# Mutating an antibody Fv against AriR

The target was the regulatory protein AriR from Escherichia coli.

Target sequence: MLEDTTIHNAITDKALSSYFRSSGNLLEEESAVLGQAVTNLMLSGDNVNNKNIILSLIHSLETTNDILKADVIRKTLEIVLRYTADDM

Starting Fv, numbered sequentially along each chain: VH: EVQLVQSGAEVKKPGESLKISCKGSGYNFTNYFMGWVRQMPGKGLEWMGYIWTEVNYIRYSEKFKVQVTISADKSISTAYLQWSSLKASDTAMYYCARATMRTGRVQPFDVWGQGTLVTVSS VL: DIVMTQTPLSLSVTPGQPASISCRSSQSLDPLDGSAYLHWYLQKPGQSPQLLIYEVSNRFSGVPDRFSGSGSGTDFTLKISRVEAEDVGVYYCMQTLQAPLTFGQGTKVEIK

This is the structural model for those sequences.
């Protein structure tokens, strides 16, 4: 796991990054899910943009059998979709 | 007005290739999944897979994964379903249908194409 | 794969009478809350399927209020309070909880 500062600095969409940073403990689980997606993208050498984050979250959702984790992934995905500029 | 317009009916022989199309209009094509649904004569509906070009995501039903290729050309808002070698058992109606993802959930198909009848016979 | 089972497979209804179609899934479609990943389509003769009800009970735009949906968990019901001639066709339930997306076998509704 990369440090929180490194994760947030890697996120191209600064409004998205700022939203998660400013949420404190309210989005603790969603921030952890986002952080793992960002870490995976950084390790694979992919751009850390909202479209790649969405794809990473979709793949995580499809491979988990844990309904509580799936719920957190869905909530995280909803937030990222809200901030995605290309989704008019 | 949102529309999905499919290519015309096809009559083919076994072993021939085929690529059918579905053109979307009246909406932002890249923001939606485009799915393909098969209906064999007198049978129900079967999901084959979908593509979401915004994030370069393609998902196949395992039943169809090696039988067809799903693709799209976003510059002309068109999705494709294609076979390299048709079989008589591919005779069916093929629909395209769009869906979106909201609240982290895939939504049901809300707009459907008119269907493309593919007949494969010797 | 989530198996969707509809009953009856065929239904013959006197005009103006109610109709009820059952859909059962092989696993729960509402894992944490009342929101379920269950939807209903109607395919009229010679036409493409059309969305009728989404997320169990929400009527899609333009769908008459004689159509209603209910249920939770693994058991879902579509009701038509008064069947009209334009309601003939095949009704499908469908789940979007997980891929592969799966439909029920269909229920053919006819006027007798």
């Amino acid at each position: 796991m990369l440090e929180d500062t490194t994760i947030h600095n890697a996120i191209t969409d600064k409004a998205l990054s700022s939203y998660f940073r400013s949420s404190g403990n309210l989005l603790e689980e969603e921030s952890a899910v986002l952080g793992q997606a960002v870490t995976n993208l950084m390790l694979s050498g992919d751009n850390v943009n909202n479209k790649n984050i969405i794809l990473s979250l979709i793949h995580s959702l499809e491979t988990t059998n844990d309904i509580l984790k799936a719920d957190v992934i869905r909530k995280t995905l909803e937030i990222v979709l809200r901030y995605t500029a290309d989704d008019m | 007005e949102v529309q999905l317009v499919q290519s015309g009916a096809e009559v083919k022989k076994p072993g021939e290739s085929l690529k059918i199309s579905c053109k979307g209009s009246g909406y932002n094509f890249t923001n939606y999944f485009m799915g393909w649904v098969r209906q064999m004569p007198g049978k129900g509906l079967e999901w084959m897979g979908y593509i979401w070009t915004e994030v370069n995501y393609i998902r196949y039903s395992e039943k169809f994964k090696v039988q067809v290729t799903i693709s799209a050309d976003k510059s002309i808002s068109t999705a494709y379903l294609q076979w390299s070698s048709l079989k008589a058992s591919d005779t069916a109606m093929y629909y395209c249908a769009r869906a979106t993802m909201r609240t982290g959930r895939v939504q049901p198909f809300d707009v459907w194409g008119q269907g493309t009848l593919v007949t494969v016979s010797s | 794969d989530i198996v969707m089972t509809q009953t009856p497979l065929s239904l013959s209804v006197t005009p103006g009478q109610p109709a009820s179609i059952s859909c059962r899934s092989s696993q729960s479609l509402d894992p944490l809350d009342g929101s379920a990943y269950l939807h209903w389509y109607l395919q009229k003769p010679g036409q493409s399927p059309q969305l009728l009800i989404y997320e169990v009970s929400n009527r899609f735009s333009g769908v008459p209020d004689r159509f209603s949906g209910s249920g939770s968990g693994t058991d879902f019901t579509l009701k038509i309070s008064r069947v009209e001639a334009e309601d003939v066709g095949v009704y499908y339930c469908m789940q979007t909880l997980q891929a592969p997306l799966t439909f029920g076998q269909g229920t053919k509704v006819e006027i007798k």

All structures and effects described here were predicted, and none rests on a binding measurement.

## Round 1: heavy Glu54 to Ile, heavy Thr103 to Arg, light Tyr37 to Gly

These three mutations together gave a large predicted loss. Originally, heavy Glu54 formed a salt bridge with target Lys51, heavy Thr103 rested against target Glu78, and light Tyr37 hydrogen-bonded to target Arg74. The mutant could not be placed reliably on AriR, so its contacts could not show which change was responsible.

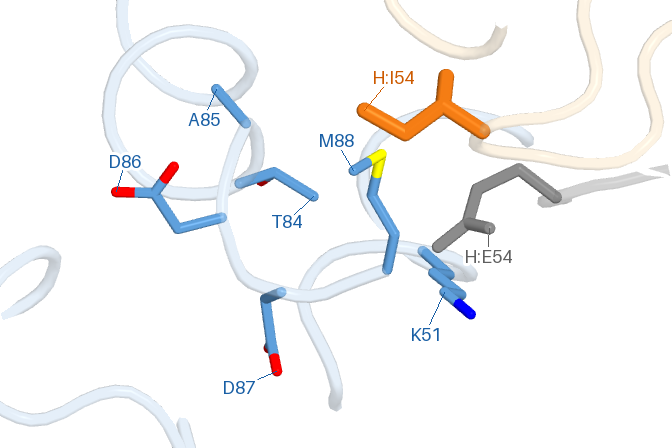
Heavy Glu54 to Ile near target Lys51 and Thr84 through Met88, with the old side chain gray, the new one orange and target residues blue. Here and below, any dashes link polar atoms that lie close in one sampled model; only those that persist from model to model count as bonds in the text.

## Round 2: heavy Glu54 to Leu

Heavy Glu54 to Leu was predicted to boost binding and was carried forward. This CDR-H2 position gave up its salt bridge with target Lys51, and the leucine only grazed target Lys51 and Leu81. A nonpolar side chain may be cheaper to shield from water here than a carboxylate, but the contacts alone did not explain the gain.

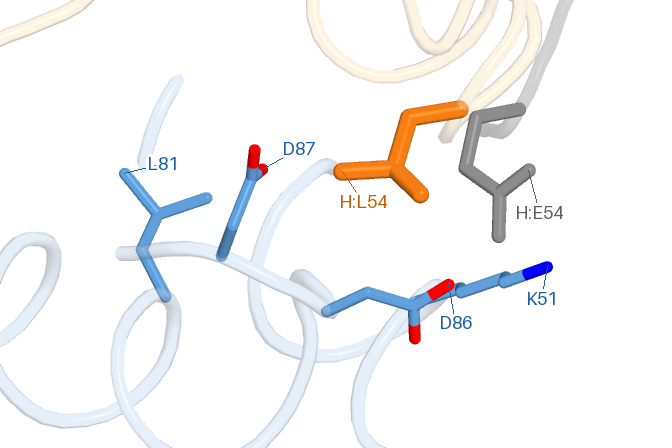
Heavy Glu54 to Leu, with target Lys51, Leu81, Asp86 and Asp87.

## Round 3: heavy Tyr57 to Gly

The predicted effect of heavy Tyr57 to Gly was strongly negative. The CDR-H2 tyrosine had lain against target Leu55, Ile58 and Glu62 and hydrogen-bonded to that glutamate. With glycine, no dependable binding mode emerged. A ring tipped with a hydroxyl probably suited this patch, where hydrophobic and acidic side chains meet.

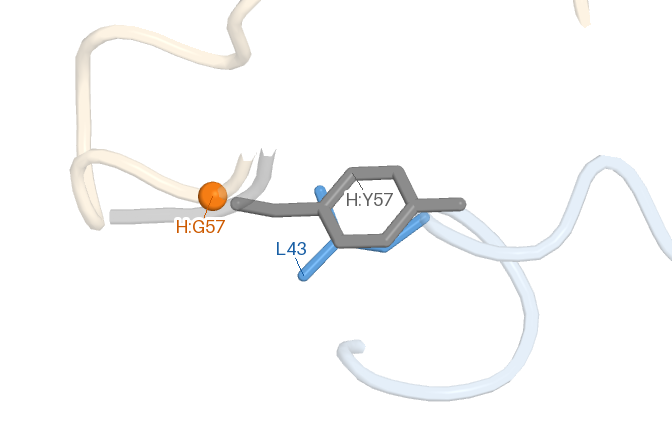
Heavy Tyr57 to Gly, with target Leu43 and the earlier binder superimposed on the new pose.

## Round 4: light Leu32 to Lys

Light Leu32 to Lys, in CDR-L1, was predicted to diminish binding. Leucine had contacted target Ile67, Leu68 and Asp71, whereas lysine kept only Leu68 and formed no salt bridge with the aspartate. The pairing of heavy Arg59 with target Glu62 also disappeared. Covering the nonpolar patch seemed more useful than offering a charge.

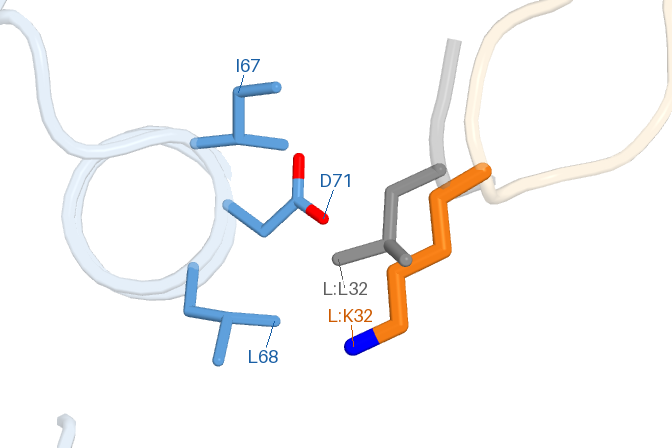
Light Leu32 to Lys, with target Ile67, Leu68 and Asp71.

## Round 5: heavy Gly104 to Trp

Heavy Gly104 to Trp was predicted to be highly deleterious. The CDR-H3 glycine had made faint contact with target Leu61, Arg74 and Leu77, and the tryptophan variant yielded no trustworthy complex. The indole may have been too bulky, or the loop may have needed a backbone shape that glycine adopts most easily.

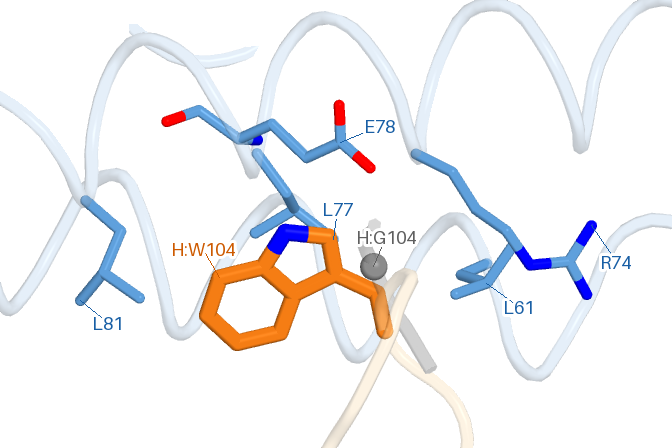
Heavy Gly104 to Trp, with target Leu61, Arg74, Leu77, Glu78 and Leu81.

## Round 6: heavy Arg105 to Asp

A large predicted loss followed heavy Arg105 to Asp. This CDR-H3 arginine had packed against target Arg74 despite their like charges. Aspartate offered the complementary charge, yet left the binder's placement uncertain. Its short side chain may have been unable to replace the packing surface of arginine.

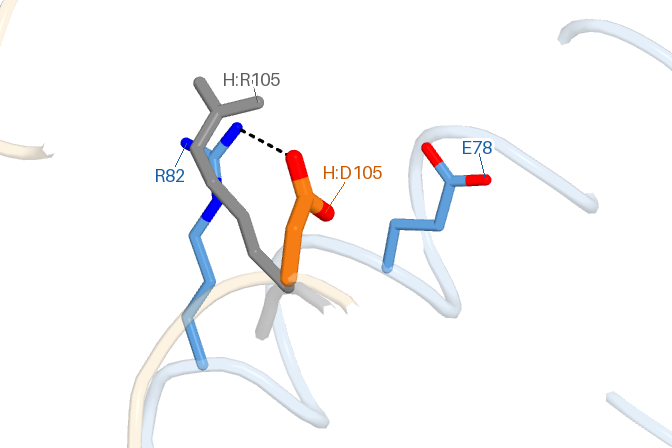
Heavy Arg105 to Asp, with target Glu78 and Arg82 and the earlier binder superimposed on the new pose.

## Round 7: heavy Asn56 to Asp, heavy Arg105 to Tyr, light Val56 to Gly

This combination was predicted to be beneficial, and all three mutations entered the best design so far. Heavy Asp56, in CDR-H2, formed a salt bridge with target Lys51, where asparagine had lacked a stable partner. Heavy Tyr105 preserved the packing against target Arg74 and replaced the like-charge pairing with a hydrogen bond. The backbone of heavy Gly104 also bonded to that arginine.

Light position 56, in CDR-L2, had no lasting contact before or after. Both heavy mutations were plausible contributors, but this round could not divide the credit.

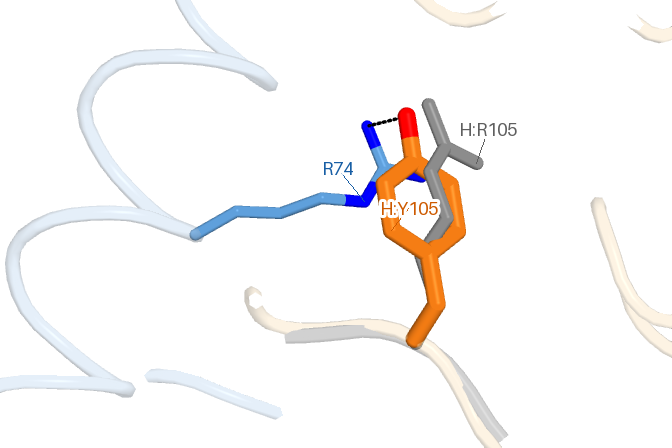
Heavy Arg105 to Tyr, with target Arg74.

## Round 8: light Pro31 to Asp, light Leu97 to Phe

The two light mutations brought a slight predicted gain and were kept. Position 31, in CDR-L1, made no consistent target contact with either side chain, and position 97, in CDR-L3, only brushed target Arg74 in both forms. Light Leu32 regained a contact with target Ile67 that had lapsed in the previous round, so the benefit may have been indirect.

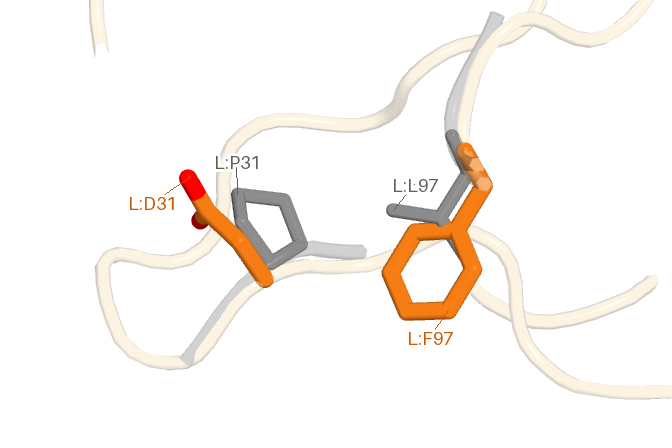
Light Leu97 to Phe and light Pro31 to Asp, with no target residue near enough to draw.

## Round 9: heavy Thr103 to Leu

Heavy Thr103 to Leu was predicted to be neutral and was not adopted. The CDR-H3 threonine had skimmed target Arg74 and Glu78, while leucine leaned on Glu78 and made a backbone hydrogen bond to it. Meanwhile, heavy Asp56 lost its salt bridge with target Lys51, which may have cancelled any local benefit.

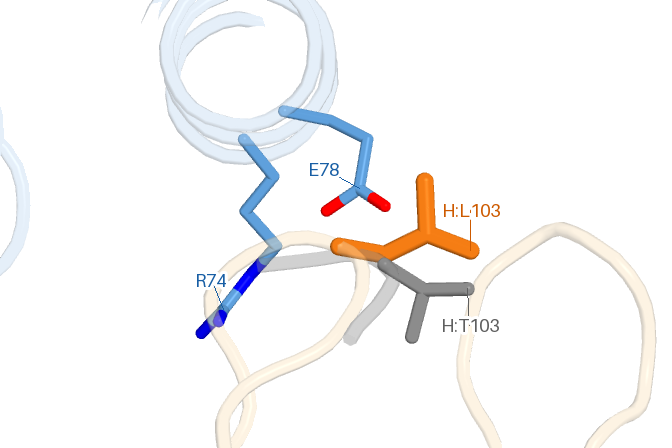
Heavy Thr103 to Leu, with target Arg74 and Glu78.

## Round 10: heavy Met101 to Phe, heavy Gly104 to Tyr

This CDR-H3 pair was predicted to diminish binding sharply. Methionine had touched target Leu77 and Leu81, while phenylalanine reached Leu81, Ala85 and Met88. The new tyrosine met target Ile58, Leu61 and Leu77, but glycine's backbone hydrogen bond to target Arg74 vanished, and heavy Tyr105 switched its own bond from that arginine to target Asp71. The added hydrophobic contact apparently could not compensate, though neither mutation was tested alone.

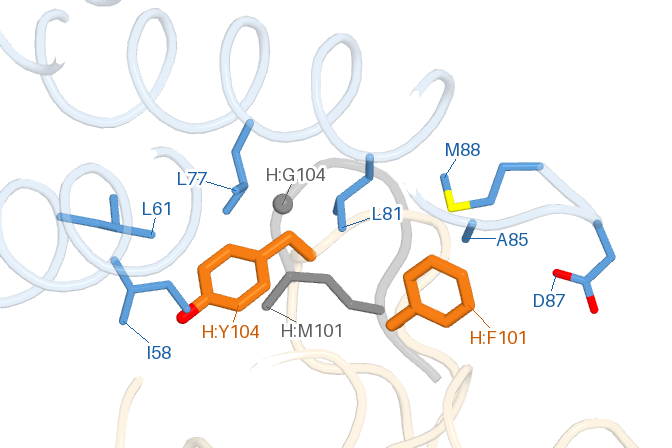
Heavy Met101 to Phe and Gly104 to Tyr, with target residues including Ile58, Leu61, Leu77, Leu81 and Met88.

## Round 11: heavy Tyr105 to Arg

Reverting heavy Tyr105 to Arg had a negative predicted effect. Arginine still lay against target Arg74, but the like charges were close again, and the hydrogen bonds to Arg74 from heavy positions 104 and 105 were gone. By isolating one mutation from round 7, this variant showed that the tyrosine contributed in its own right.

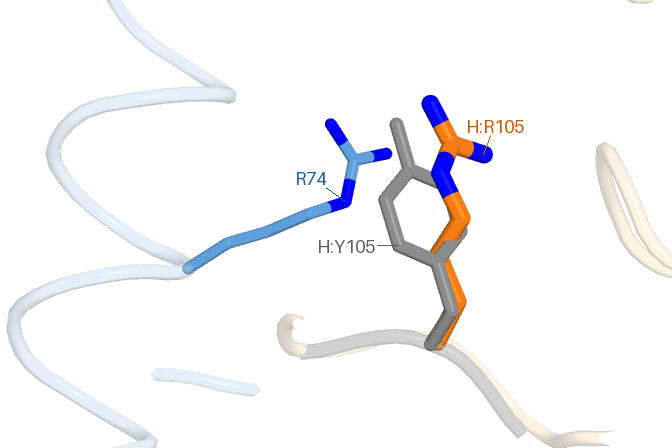
Heavy Tyr105 to Arg, with target Arg74.

## Round 12: heavy Tyr105 to Gln

Heavy Tyr105 to Gln produced a large predicted loss. Glutamine retained a hydrogen bond to target Arg74 but no longer packed against it, and the backbone bond from heavy Gly104 was lost. Taken with the arginine and aspartate results, this suggested that a broad, flat packing surface mattered more here than charge or a hydrogen bond alone.

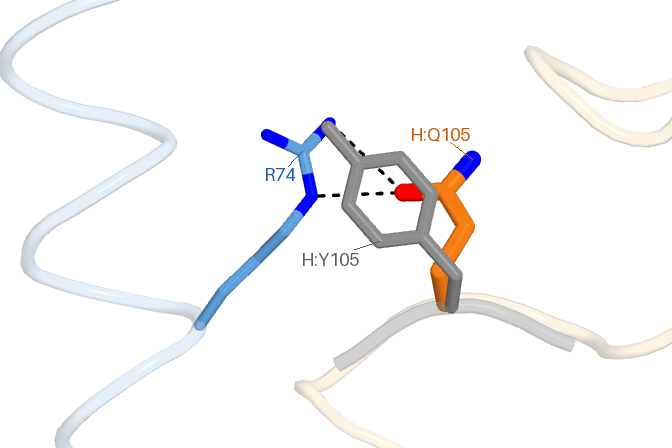
Heavy Tyr105 to Gln, with target Arg74.

## Round 13: heavy Thr103 to Gly

Predicted binding was essentially unchanged by heavy Thr103 to Gly, so threonine stayed. Its glancing contacts with target Arg74 and Glu78 gave way to a backbone hydrogen bond with Glu78. Since leucine and glycine both matched threonine, the side chain appeared to contribute little.

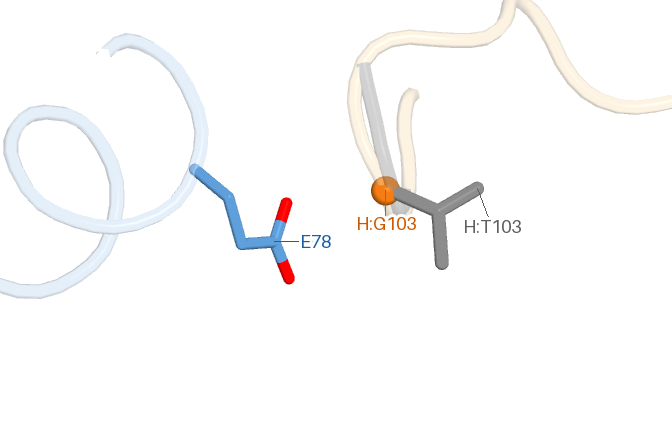
Heavy Thr103 to Gly, with target Glu78.

## Round 14: heavy Thr100 to Ile

The predicted effect of heavy Thr100 to Ile was positive, and the variant became the best design so far. In CDR-H3, threonine had scarcely reached target Met88, whereas isoleucine settled against it with no other contact changing. Isoleucine keeps the branched shape but replaces the hydroxyl with a larger nonpolar group, probably a better partner for methionine.

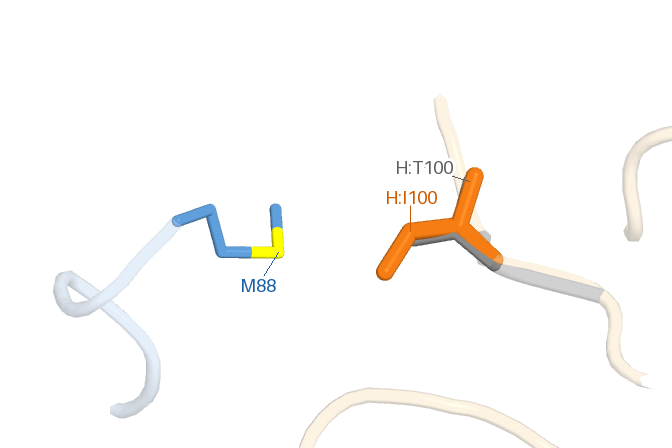
Heavy Thr100 to Ile, with target Met88.

## Round 15: heavy Trp52 to Phe, light Ser35 to Ile, light Asn58 to Lys

Together these mutations were predicted to be neutral, and none was retained. The CDR-H2 tryptophan had spanned target Ile54, Ile58 and Leu81, while the smaller phenylalanine held only Leu81. The salt bridge from heavy Asp56 to target Lys51 also broke. Neither light position engaged the target steadily before or after, so the contacts left the neutral result unexplained.

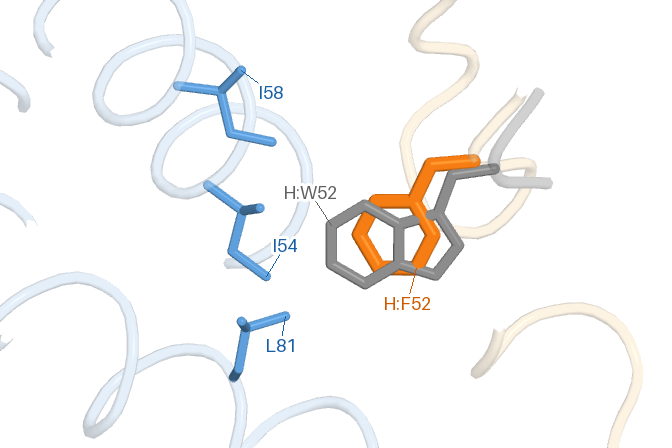
Heavy Trp52 to Phe, with target Ile54, Ile58 and Leu81.

## Round 16: heavy Trp52 to Phe, Ile100 to Asp and Tyr105 to Trp

The three heavy mutations were predicted to be severely deleterious. Heavy Phe52 kept target Ile58 and Leu81 but lost Ile54, and heavy Asp100 gave up the contact with target Met88. Heavy Trp105 lay against target Leu61 and Arg74 without tyrosine's hydrogen bond. The salt bridge to target Lys51 disappeared too, and no single mutation could be assigned the loss.

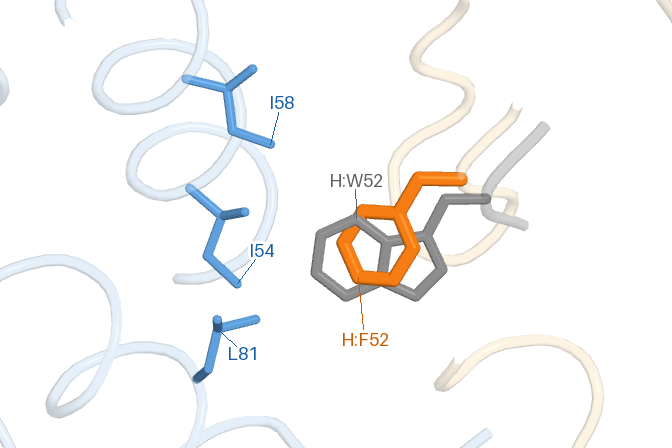
Heavy Trp52 to Phe, shown beside target Ile54, Ile58 and Leu81.

## Round 17: heavy Asn28 to Thr, heavy Thr103 to Gly

This pair had a negligible predicted effect and was set aside. In CDR-H1, heavy Thr28 hydrogen-bonded to target Asp87, which asparagine had only grazed. Heavy Gly103 lacked the backbone bond to target Glu78 that threonine made in the best design so far, and heavy Trp52 slipped off target Ile54. These exchanges may have balanced out.

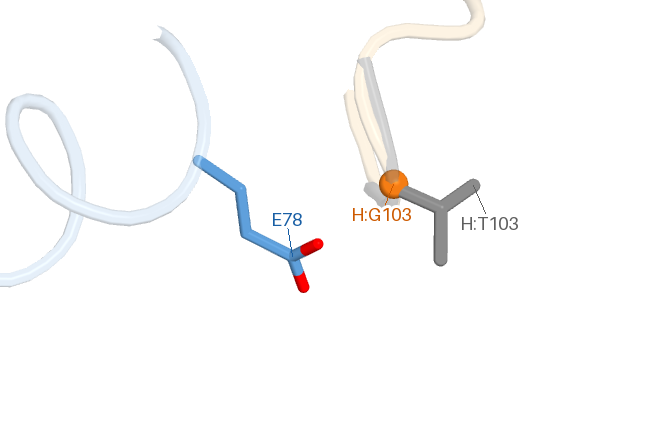
Heavy Thr103 to Gly, with target Glu78.

## Round 18: heavy Asn28 to Thr, heavy Trp52 to Phe

Combining these two mutations led to a predicted loss. Heavy position 28 traded a faint contact with target Asp87 for packing against Asp86. Heavy Phe52 lost target Ile54 and Ile58, and the salt bridge to target Lys51 broke again. The smaller ring was the likelier cause, although it was never tested alone and had been tolerated in round 15.

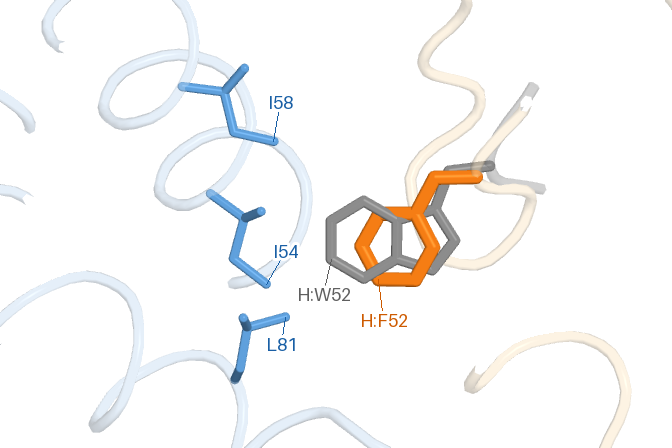
Heavy Trp52 to Phe, alongside target Ile54, Ile58 and Leu81.

## The final design and the target's preferences

The best design overall came from round 14 and showed a large predicted gain over the start. It carried heavy Glu54 to Leu, Asn56 to Asp, Thr100 to Ile and Arg105 to Tyr, with light Pro31 to Asp, Val56 to Gly and Leu97 to Phe.

Final sequence: VH: EVQLVQSGAEVKKPGESLKISCKGSGYNFTNYFMGWVRQMPGKGLEWMGYIWTLVDYIRYSEKFKVQVTISADKSISTAYLQWSSLKASDTAMYYCARAIMRTGYVQPFDVWGQGTLVTVSS VL: DIVMTQTPLSLSVTPGQPASISCRSSQSLDDLDGSAYLHWYLQKPGQSPQLLIYEGSNRFSGVPDRFSGSGSGTDFTLKISRVEAEDVGVYYCMQTFQAPLTFGQGTKVEIK

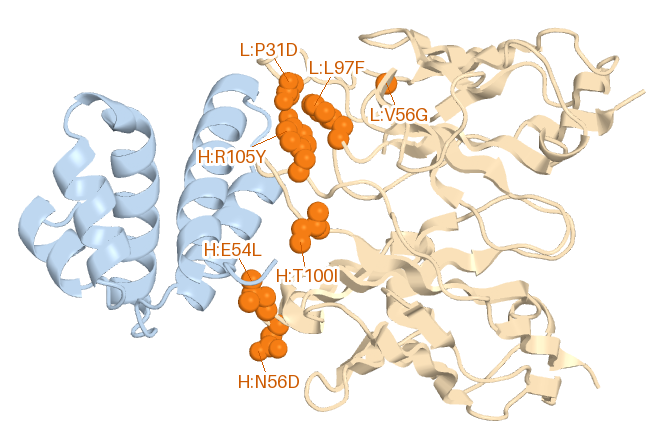
The whole final complex, with the target pale blue, the binder pale orange and side chains that differ from the start as orange spheres.

The predictions favored hydrophobic coverage of AriR's helices. In the confidently modelled final complex, heavy Trp52, Val55, Tyr57 and Met101 covered target Ile54, Leu55, Ile58, Leu77 and Leu81, while light Leu32 met target Ile67 and Leu68. Beyond the helices, nonpolar heavy Ile100 suited target Met88.

The favored design also gave the target's charged residues polar partners: acidic heavy Asp56 for target Lys51, heavy Tyr57 and Arg59 for target Glu62, and heavy Tyr105 with the Gly104 backbone for target Arg74. Heavy position 103 accepted threonine, leucine or glycine.

The predictions argued against removing the ring at heavy 57, adding bulky aromatics at heavy 104, putting lysine at light 32 and, less certainly, shrinking heavy Trp52. At heavy 105, they favored a side chain that both packed against target Arg74 and hydrogen-bonded to it over one that merely carried the opposite charge.